A phenylalanine on a loop of the target, a DUF5655 domain-containing protein from Bacillales, is the landmark of this binding site. Together with the isoleucine beside it, it faces the heavy chain of an antibody Fv, while the light chain meets a nearby helix.

The target sequence: MNNLKEIFLKNNYNIKKETTKAVEFENIFVKQVVYLLPNQEISIVLNPKIVEGNEELETKSFKKYHSTALKQFPKKRNKGKQPINYGYSFKFQSDNELNTFLSNFNSRFCE

The starting Fv: VH: QVQLQQSGPRLVRPSQTLSLTCAISGDSVSRRIIIWNWIRQSPSRGLEWLGYTLIFRDVNNDYAVSVKSRITVNPDTSRNQFTLQLNSVTPEDTALYYCARGSTPYVFEYWGQGTLVTVSS VL: QSALTQPASVSGSPGQSITISCTGTSSVDISLGVVSWYQQHPDKAPKVLLYYVDKRPSGVSSRFSGSKSGNTASLTISGLQAEDQADYHCSSYASDDNPVFGGGTKLTVL

The predicted pose of the binder on its target:
């Protein structure tokens, strides 16, 4: 976990909030929010507003992810009666793969 | 070479607004992926980060919690400078004020010469 | 209290090595590796010596090196010289988005 947080910090993200369900990061320049999941895999959740309509990101995404911890993301129904926050999860095989993704993410998809 | 040149009044009365300017040479206040900071230093609190401004499409600012209700930092692209305004000052705001440039939010690579501001009647 | 703890003073003789510590408090986790060090001579602005624990900017002598262990970062100055007599500040990231500084360490060269 600390290695993954270090990667975000060194890519100009700030930790805005940490819960048992997710760590909320925000890039200082573009103000784009990314969530890091505290599981055994290297998993992040991206904003639907960036992923939806972008063929490359939709293809790379693992699945939709619904959690009330994603406070900055929009809500959508998922099988239940009430809409809850959602995003698109992405998995990485290594710290280096995550670092490479984050180092290019904002210039490729958020500008 | 990047240089930061500070200017502003050195004596401010309590309850007034402290205003300082940092003029930039060898760089641009609108340079992408660059952060323009204000930091102050006093014997009682040491070095204290106050806030920053940056331009990435829009002006983005962030301020230290301790001064957030009283501080404004603004870029000025036409003069290639940025400013600090600190409202409602008290003698506890007496300090040596620095502007600083960084390429990350955690590192201050270039510093101005410092401006000692005294707040007193 | 400062969010980062440094010794108030250290001293050494020319040619010796000295180490200055910087330990995080409850709000600052040094183990995240976001630590920088600044040298400040009297009546001068601080100058960055190291960032991200051990990275040296261009123009900074290799006599300055850094490390971390747990929640403590260390600045080591080898081959101590009279010009190294100065104040040394560490800085890091606090969880509420603020950069924070240690209280500073006065180095005296004997």
């Amino acid at each position: 976990m600390n290695n993954l947080k270090e990667i975000f910090l060194k890519n100009n993200y700030n930790i805005k909030k940490e819960t048992t369900k997710a760590v909320e990061f925000e890039n200082i320049f573009v103000k784009q929010v990314v969530y890091l999941l505290p599981n055994q895999e290297i998993s992040i959740v991206l904003n639907p507003k960036i992923v939806e309509g972008n063929e490359e990101l939709e293809t790379k995404s693992f699945k939709k992810y619904h959690s009330t911890a994603l406070k900055q993301f929009p809500k959508k129904r998922n099988k239940g009666k009430q809409p809850i926050n959602y995003g698109y999860s992405f998995k990485f095989q290594s710290d280096n793969e995550l670092n490479t993704f984050l180092s290019n993410f904002n210039s490729r998809f958020c500008e | 070479q990047v240089q930061l040149q500070q200017s502003g009044p050195r004596l401010v009365r309590p309850s007034q607004t402290l205003s300082l300017t940092c003029a930039i040479s060898g760089d641009s206040v609108s340079r992408r992926i660059i952060i323009w900071n204000w930091i102050r230093q006093s014997p009682s609190r040491g070095l204290e980060w106050l806030g920053y401004t940056l331009i990435f499409r829009d002006v983005n600012n962030d301020y230290a919690v301790s001064v957030k209700s009283r501080i404004t930092v603004n870029p000025d692209t036409s003069r290639n400078q940025f400013t600090l305004q600190l409202n409602s000052v008290t003698p506890e705001d007496t300090a040596l004020y620095y502007c600083a440039r960084g390429s990350t939010p955690y590192v201050f690579e270039y510093w101005g010469q410092g401006t000692l501001v005294t707040v007193s009647s | 209290q400062s969010a980062l703890t440094q010794p108030a003073s250290v001293s050494g003789s020319p040619g010796q090595s000295i180490t200055i510590s910087c330990t995080g408090t409850s709000s600052v986790d040094i183990s995240l590796g976001v630590v920088s060090w600044y040298q400040q001579h009297p009546d001068k602005a601080p100058k960055v010596l190291l960032y991200y624990v051990d990275k040296r900017p261009s123009g900074v002598s290799s006599r300055f090196s850094g490390s971390k262990s747990g929640n403590t970062a260390s600045l080591t100055i080898s081959g101590l010289q009279a010009e190294d007599q100065a104040d040394y500040h560490c800085s890091s990231y606090a969880s509420d988005d603020n950069p924070v500084f240690g209280g500073g360490t006065k180095l005296t060269v004997l």

Every structure and binding verdict here comes from computation, not experiment. Residues are numbered sequentially along each chain. Each round alters the baseline, the best design so far, and is judged against it.

## Round 1: light-chain G33 and S95

Light-chain G33->Y and S95->L replace small residues that graze target K10 and I15, respectively. The predicted verdict is a large loss. The variant cannot be placed reliably on the target. Added bulk may be the trouble, but neither substitution can be singled out.

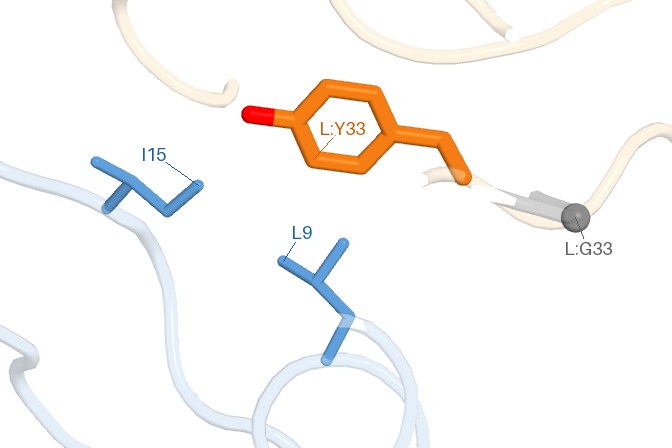
Light-chain G33->Y, overlaid on the baseline pose, with the old residue gray, the new one orange, and target L9 and I15 blue. Each close-up shows one of several predicted models, with close polar atoms joined by dashes; the discussion ignores those that don't recur across predictions.

## Round 2: heavy-chain R32 and light-chain Y52

Heavy-chain R32->H changes the salt-bridge partner of target E111, and light-chain Y52->R replaces a ring lying against target K10. The pair greatly weakens predicted binding, and no dependable pose emerges. Histidine is mostly uncharged, and arginine may repel lysine, so either could be responsible.

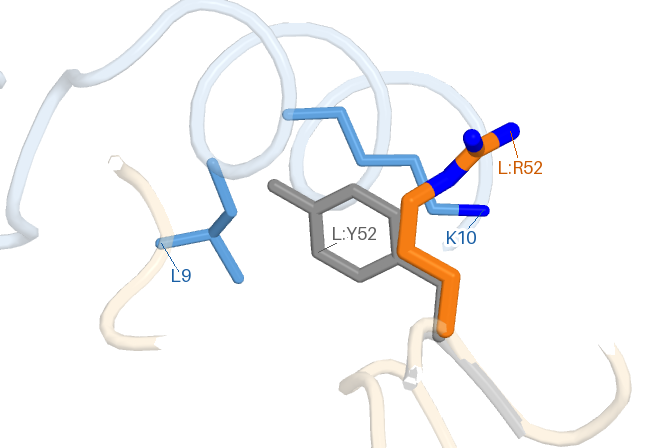
Light-chain Y52->R, overlaid on the baseline pose, with target L9 and K10.

## Round 3: heavy-chain G102

Heavy-chain G102->S adds a side chain at a CDR-H3 position with no lasting target contact. This variant is one to drop, as it is expected to bind far worse. Its placement is uncertain, and contacts offer no explanation. Perhaps the loop needs glycine's small size or flexibility.

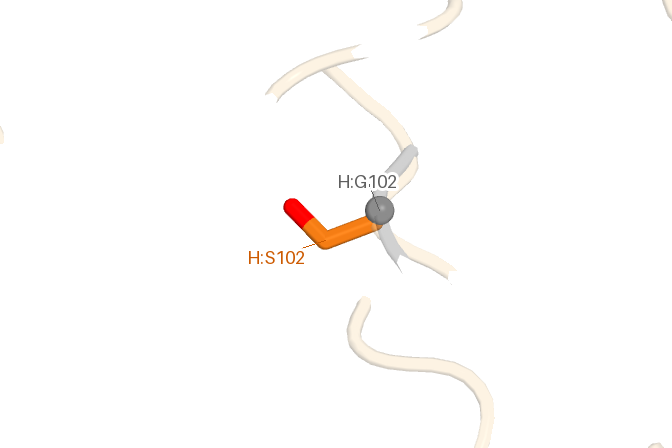
Heavy-chain G102->S, overlaid on the baseline pose, with no target residue near enough to draw.

## Round 4: heavy-chain R32

Heavy-chain R32->N changes the arginine paired with target E111, this time alone. Against the baseline, the variant loses heavily on predicted affinity, with no trustworthy pose. Asparagine, like histidine, lacks arginine's reach and steady positive charge, which suggests that the salt bridge matters.

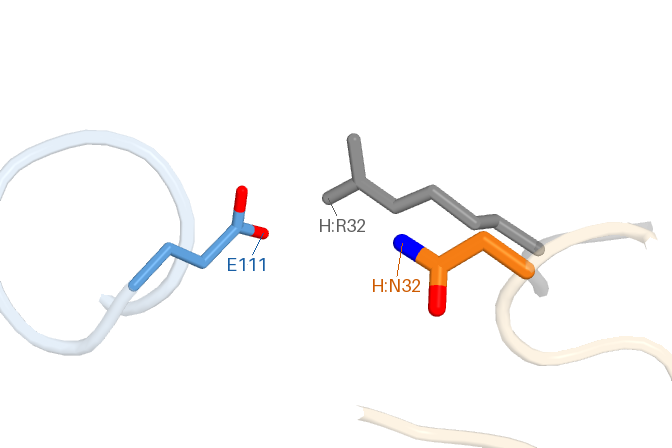
Heavy-chain R32->N, overlaid on the baseline pose, with target E111.

## Round 5: heavy-chain I35

Heavy-chain I35->T alters a CDR-H1 residue resting against target F29. The computed verdict is a loss. The binding geometry is unresolved, but smaller, more polar threonine probably makes a poorer neighbor for an aromatic ring.

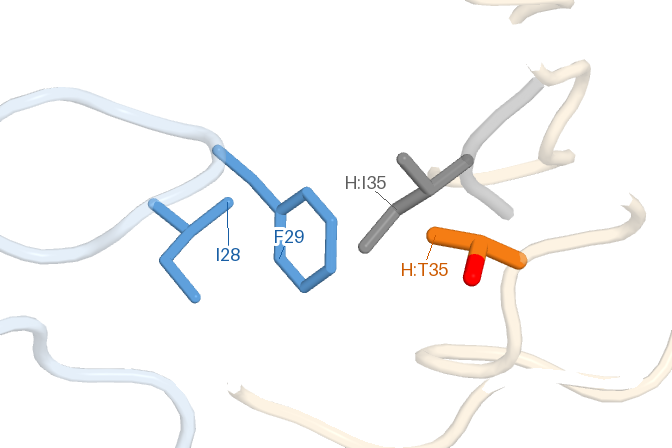
Heavy-chain I35->T with target I28 and F29.

## Round 6: light-chain V34

Light-chain V34->L lengthens a CDR-L1 side chain that touches target L9. The substitution improves predicted binding, and this variant replaces the starting design as the baseline.

Leucine keeps L9 and also reaches target E6 and K10, so it probably helps by covering more of the helix. Elsewhere, heavy-chain N60 gains a hydrogen bond to the target I28 backbone, and heavy-chain I33 and F56 meet target C110. Some contacts lapse, including the hydrogen bond from heavy-chain R57 to the target E111 backbone.

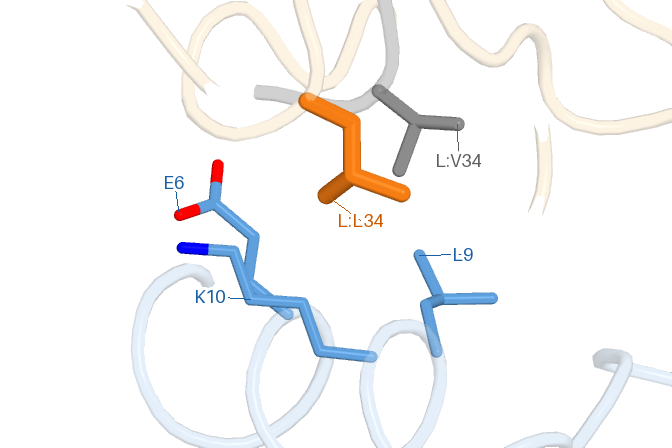
Light-chain V34->L with target E6, L9 and K10.

## Round 7: heavy-chain I33 and S103

Heavy-chain I33->G removes a side chain touching target F29 and C110, while heavy-chain S103->K changes one with no consistent partner. The variant is a keeper, predicted to bind better, and both substitutions join the baseline.

The glycine only brushes F29, and the lysine skims target N12 and F29. Among other shifts, light-chain D29 and S31 gain hydrogen bonds to target N2, while heavy-chain Y106 loses its bond to the target Y13 backbone. The Fv may be settling into a better position, though neither substitution can claim the credit alone.

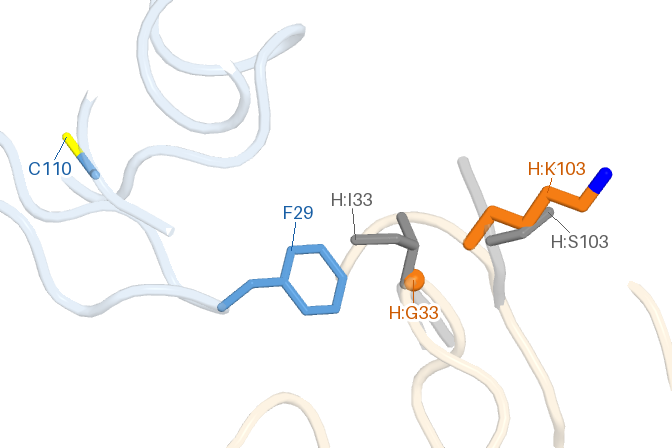
Heavy-chain I33->G and S103->K with target F29 and C110.

## Round 8: heavy-chain L54

Heavy-chain L54->F enlarges a CDR-H2 residue nestled against target I28 and F29. The variant falls far behind the baseline on modelled affinity.

Phenylalanine still touches both, but heavy-chain I35 and N60 lose their hold on I28. The larger ring probably disturbs the fit of its neighbors.

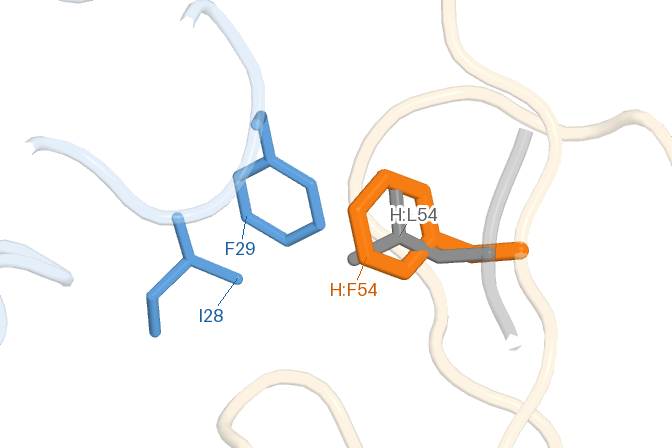
Heavy-chain L54->F with target I28 and F29.

## Round 9: light-chain Y52

Light-chain Y52->P removes the CDR-L2 ring beside target K10. The predicted verdict is a large loss, with no settled pose. Proline may distort the loop, and, like arginine earlier, it offers no aromatic face for the lysine to lie along.

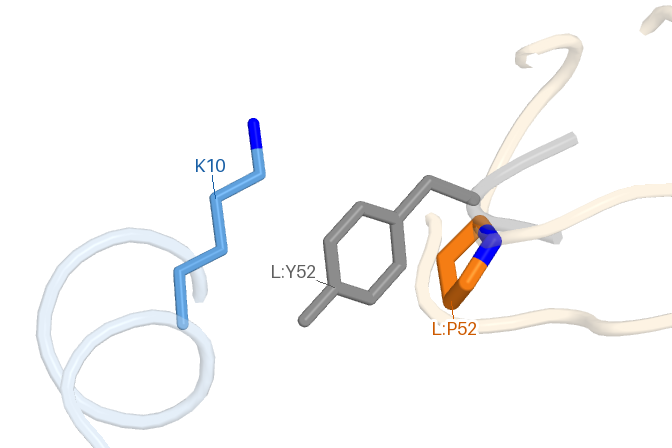
Light-chain Y52->P with target K10.

## Round 10: light-chain L32

Light-chain L32->G strips away a CDR-L1 side chain that contacts target N2. It sharply weakens computed binding.

Glycine makes only glancing contact with target N2, K5, E6 and L9, and the salt bridge between heavy-chain R32 and target E111 disappears. The leucine may help set the angle of the whole Fv.

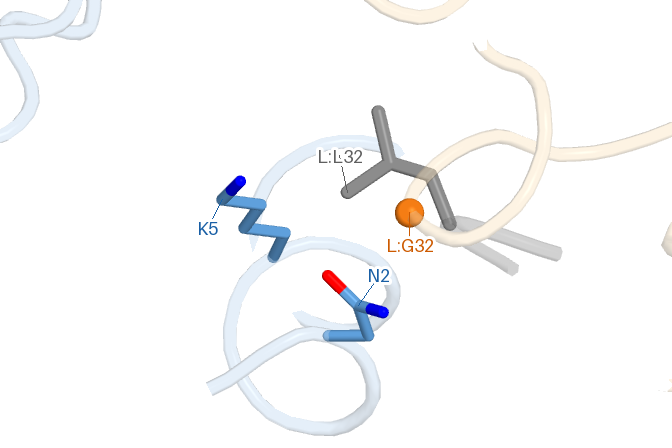
Light-chain L32->G with target N2 and K5, the baseline binder overlaid on the new pose.

## Round 11: heavy-chain F56

Heavy-chain F56->M replaces a CDR-H2 ring that lies against target F29, V30 and E111. This one is dropped, as it is predicted to bind worse.

Methionine touches target F29 and C110, but the heavy chain loses R32's salt bridge and N60's bond to target I28. A rigid ring likely braces this region better than a flexible chain.

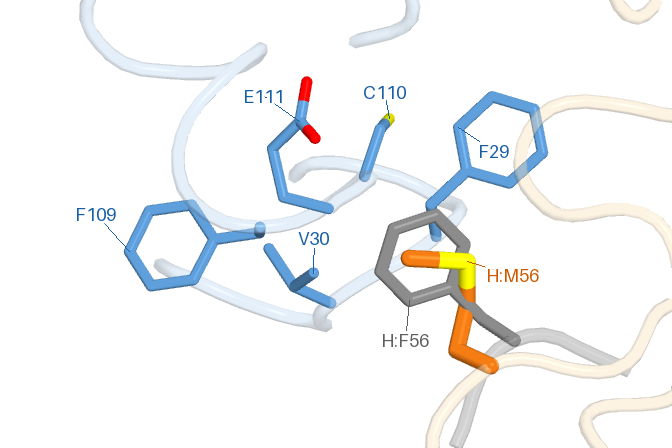
Heavy-chain F56->M with target F29, V30, F109, C110 and E111.

## Round 12: heavy-chain L54 and N60

Heavy-chain L54->N and N60->S arrive together. L54 sits against target I28 and F29, while N60 hydrogen-bonds to their backbone and touches target K31. Against the baseline, the variant loses badly on expected affinity.

The new asparagine retains only F29, the serine bonds to K31 instead of that backbone, and the heavy-chain R32 salt bridge goes. Either substitution could loosen the grip on the target loop.

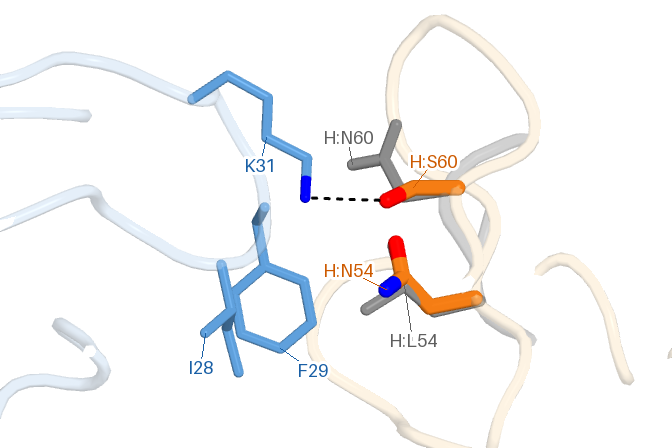
Heavy-chain L54->N and N60->S with target I28, F29 and K31.

## Round 13: heavy-chain P105

Heavy-chain P105->Y swaps out a CDR-H3 proline touching target I28. The computed verdict is a large loss, and the complex has no reliable arrangement. Tyrosine may be too bulky, or the loop may depend on proline's rigidity.

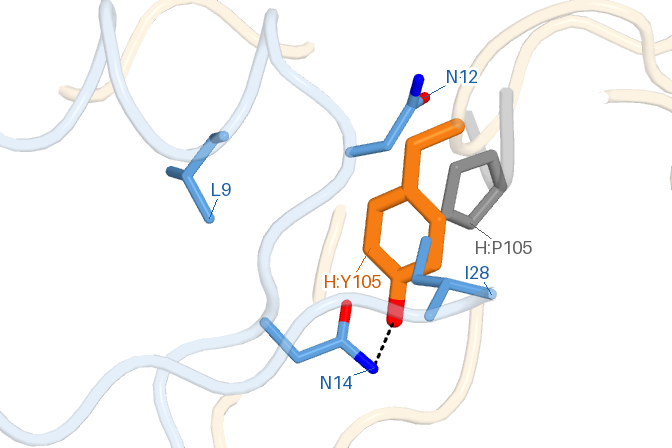
Heavy-chain P105->Y with target L9, N12, N14 and I28.

## Round 14: heavy-chain N60

Heavy-chain N60->E puts a charge where asparagine bonds to the backbone of target I28 and F29, next to target K31. The substitution greatly weakens predicted binding.

Glutamate forms a salt bridge with K31, but those backbone bonds vanish, as does the heavy-chain R32 salt bridge. Glutamate cannot donate hydrogen bonds as asparagine does, and the new charge pair apparently fails to compensate.

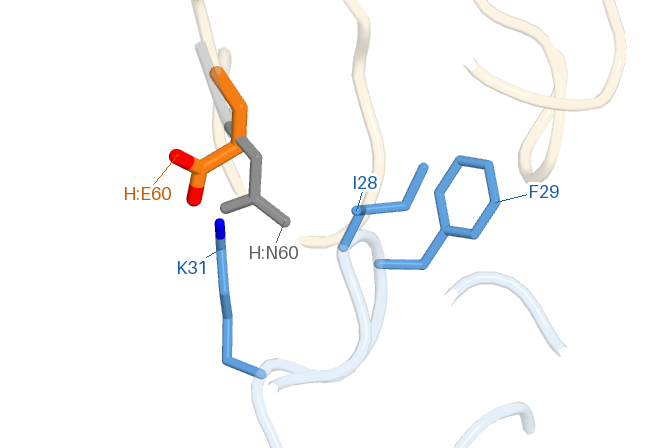
Heavy-chain N60->E with target I28, F29 and K31.

## Round 15: heavy-chain T104

Heavy-chain T104->N changes a CDR-H3 residue in faint contact with target N12. The variant is set aside, with weaker binding expected. Asparagine's contact is just as faint, so the interface does not explain the result.

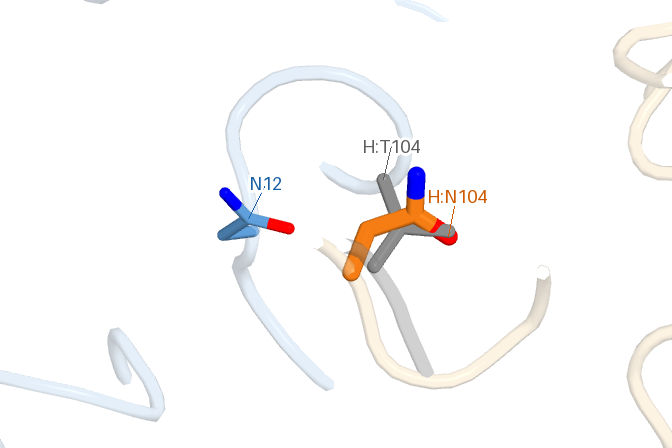
Heavy-chain T104->N with target N12.

## Round 16: light-chain S95

Light-chain S95->R places a long, positive side chain at a CDR-L3 position with no persistent target contact. Against the baseline, the variant wins on predicted affinity and is kept. Arginine finds no steady partner either, so direct contacts leave the gain unexplained.

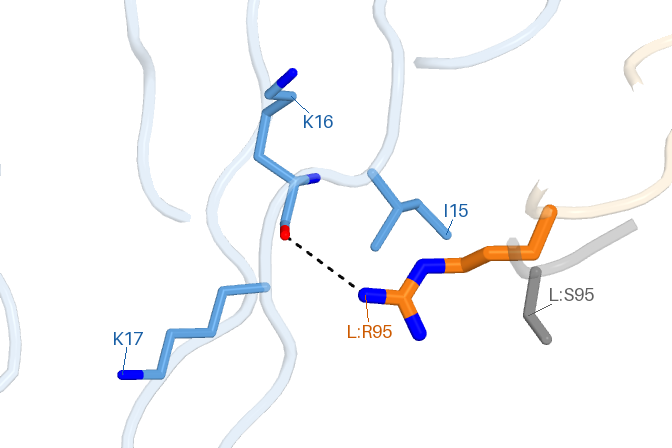
Light-chain S95->R with target I15, K16 and K17.

## What this target wants

The best design carries light-chain V34->L and S95->R with heavy-chain I33->G and S103->K. It is predicted to bind far better than the start, with a confidently modelled interface.

Its sequence: VH: QVQLQQSGPRLVRPSQTLSLTCAISGDSVSRRGIIWNWIRQSPSRGLEWLGYTLIFRDVNNDYAVSVKSRITVNPDTSRNQFTLQLNSVTPEDTALYYCARGKTPYVFEYWGQGTLVTVSS VL: QSALTQPASVSGSPGQSITISCTGTSSVDISLGLVSWYQQHPDKAPKVLLYYVDKRPSGVSSRFSGSKSGNTASLTISGLQAEDQADYHCSSYARDDNPVFGGGTKLTVL

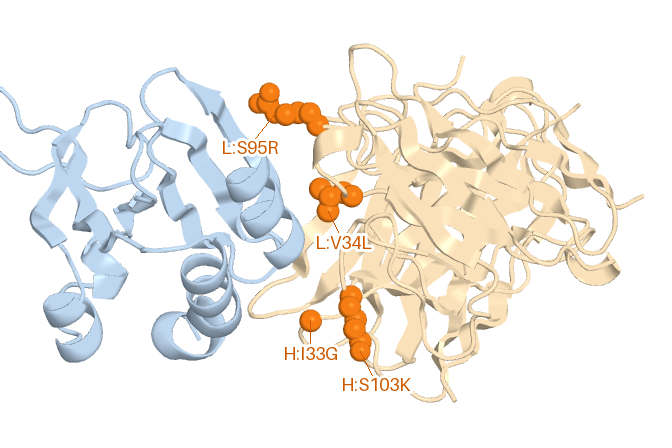
The final complex, with the target pale blue, the binder pale orange, and side chains that differ from the start as orange spheres.

Around target I28 and F29, the predictions favor closely fitted hydrophobic residues: heavy-chain I35, L54, F56 and P105. They also favor a neutral amide at heavy-chain N60 to bond with that loop's backbone, and a long, positive side chain at heavy-chain R32 to pair with target E111.

Along the target helix, they favor leucine at light-chain 32 and 34 and tyrosine at light-chain 52, covering target N2, L9 and K10. Heavy-chain Y106 and light-chain Y93 also meet L9, though neither is varied.

The predictions argue against extra bulk or polarity in the hydrophobic cluster, and against trading backbone hydrogen bonds for a charge pair. They also favor leaving heavy-chain G102 and T104 in place, even though these make little or no contact with the target.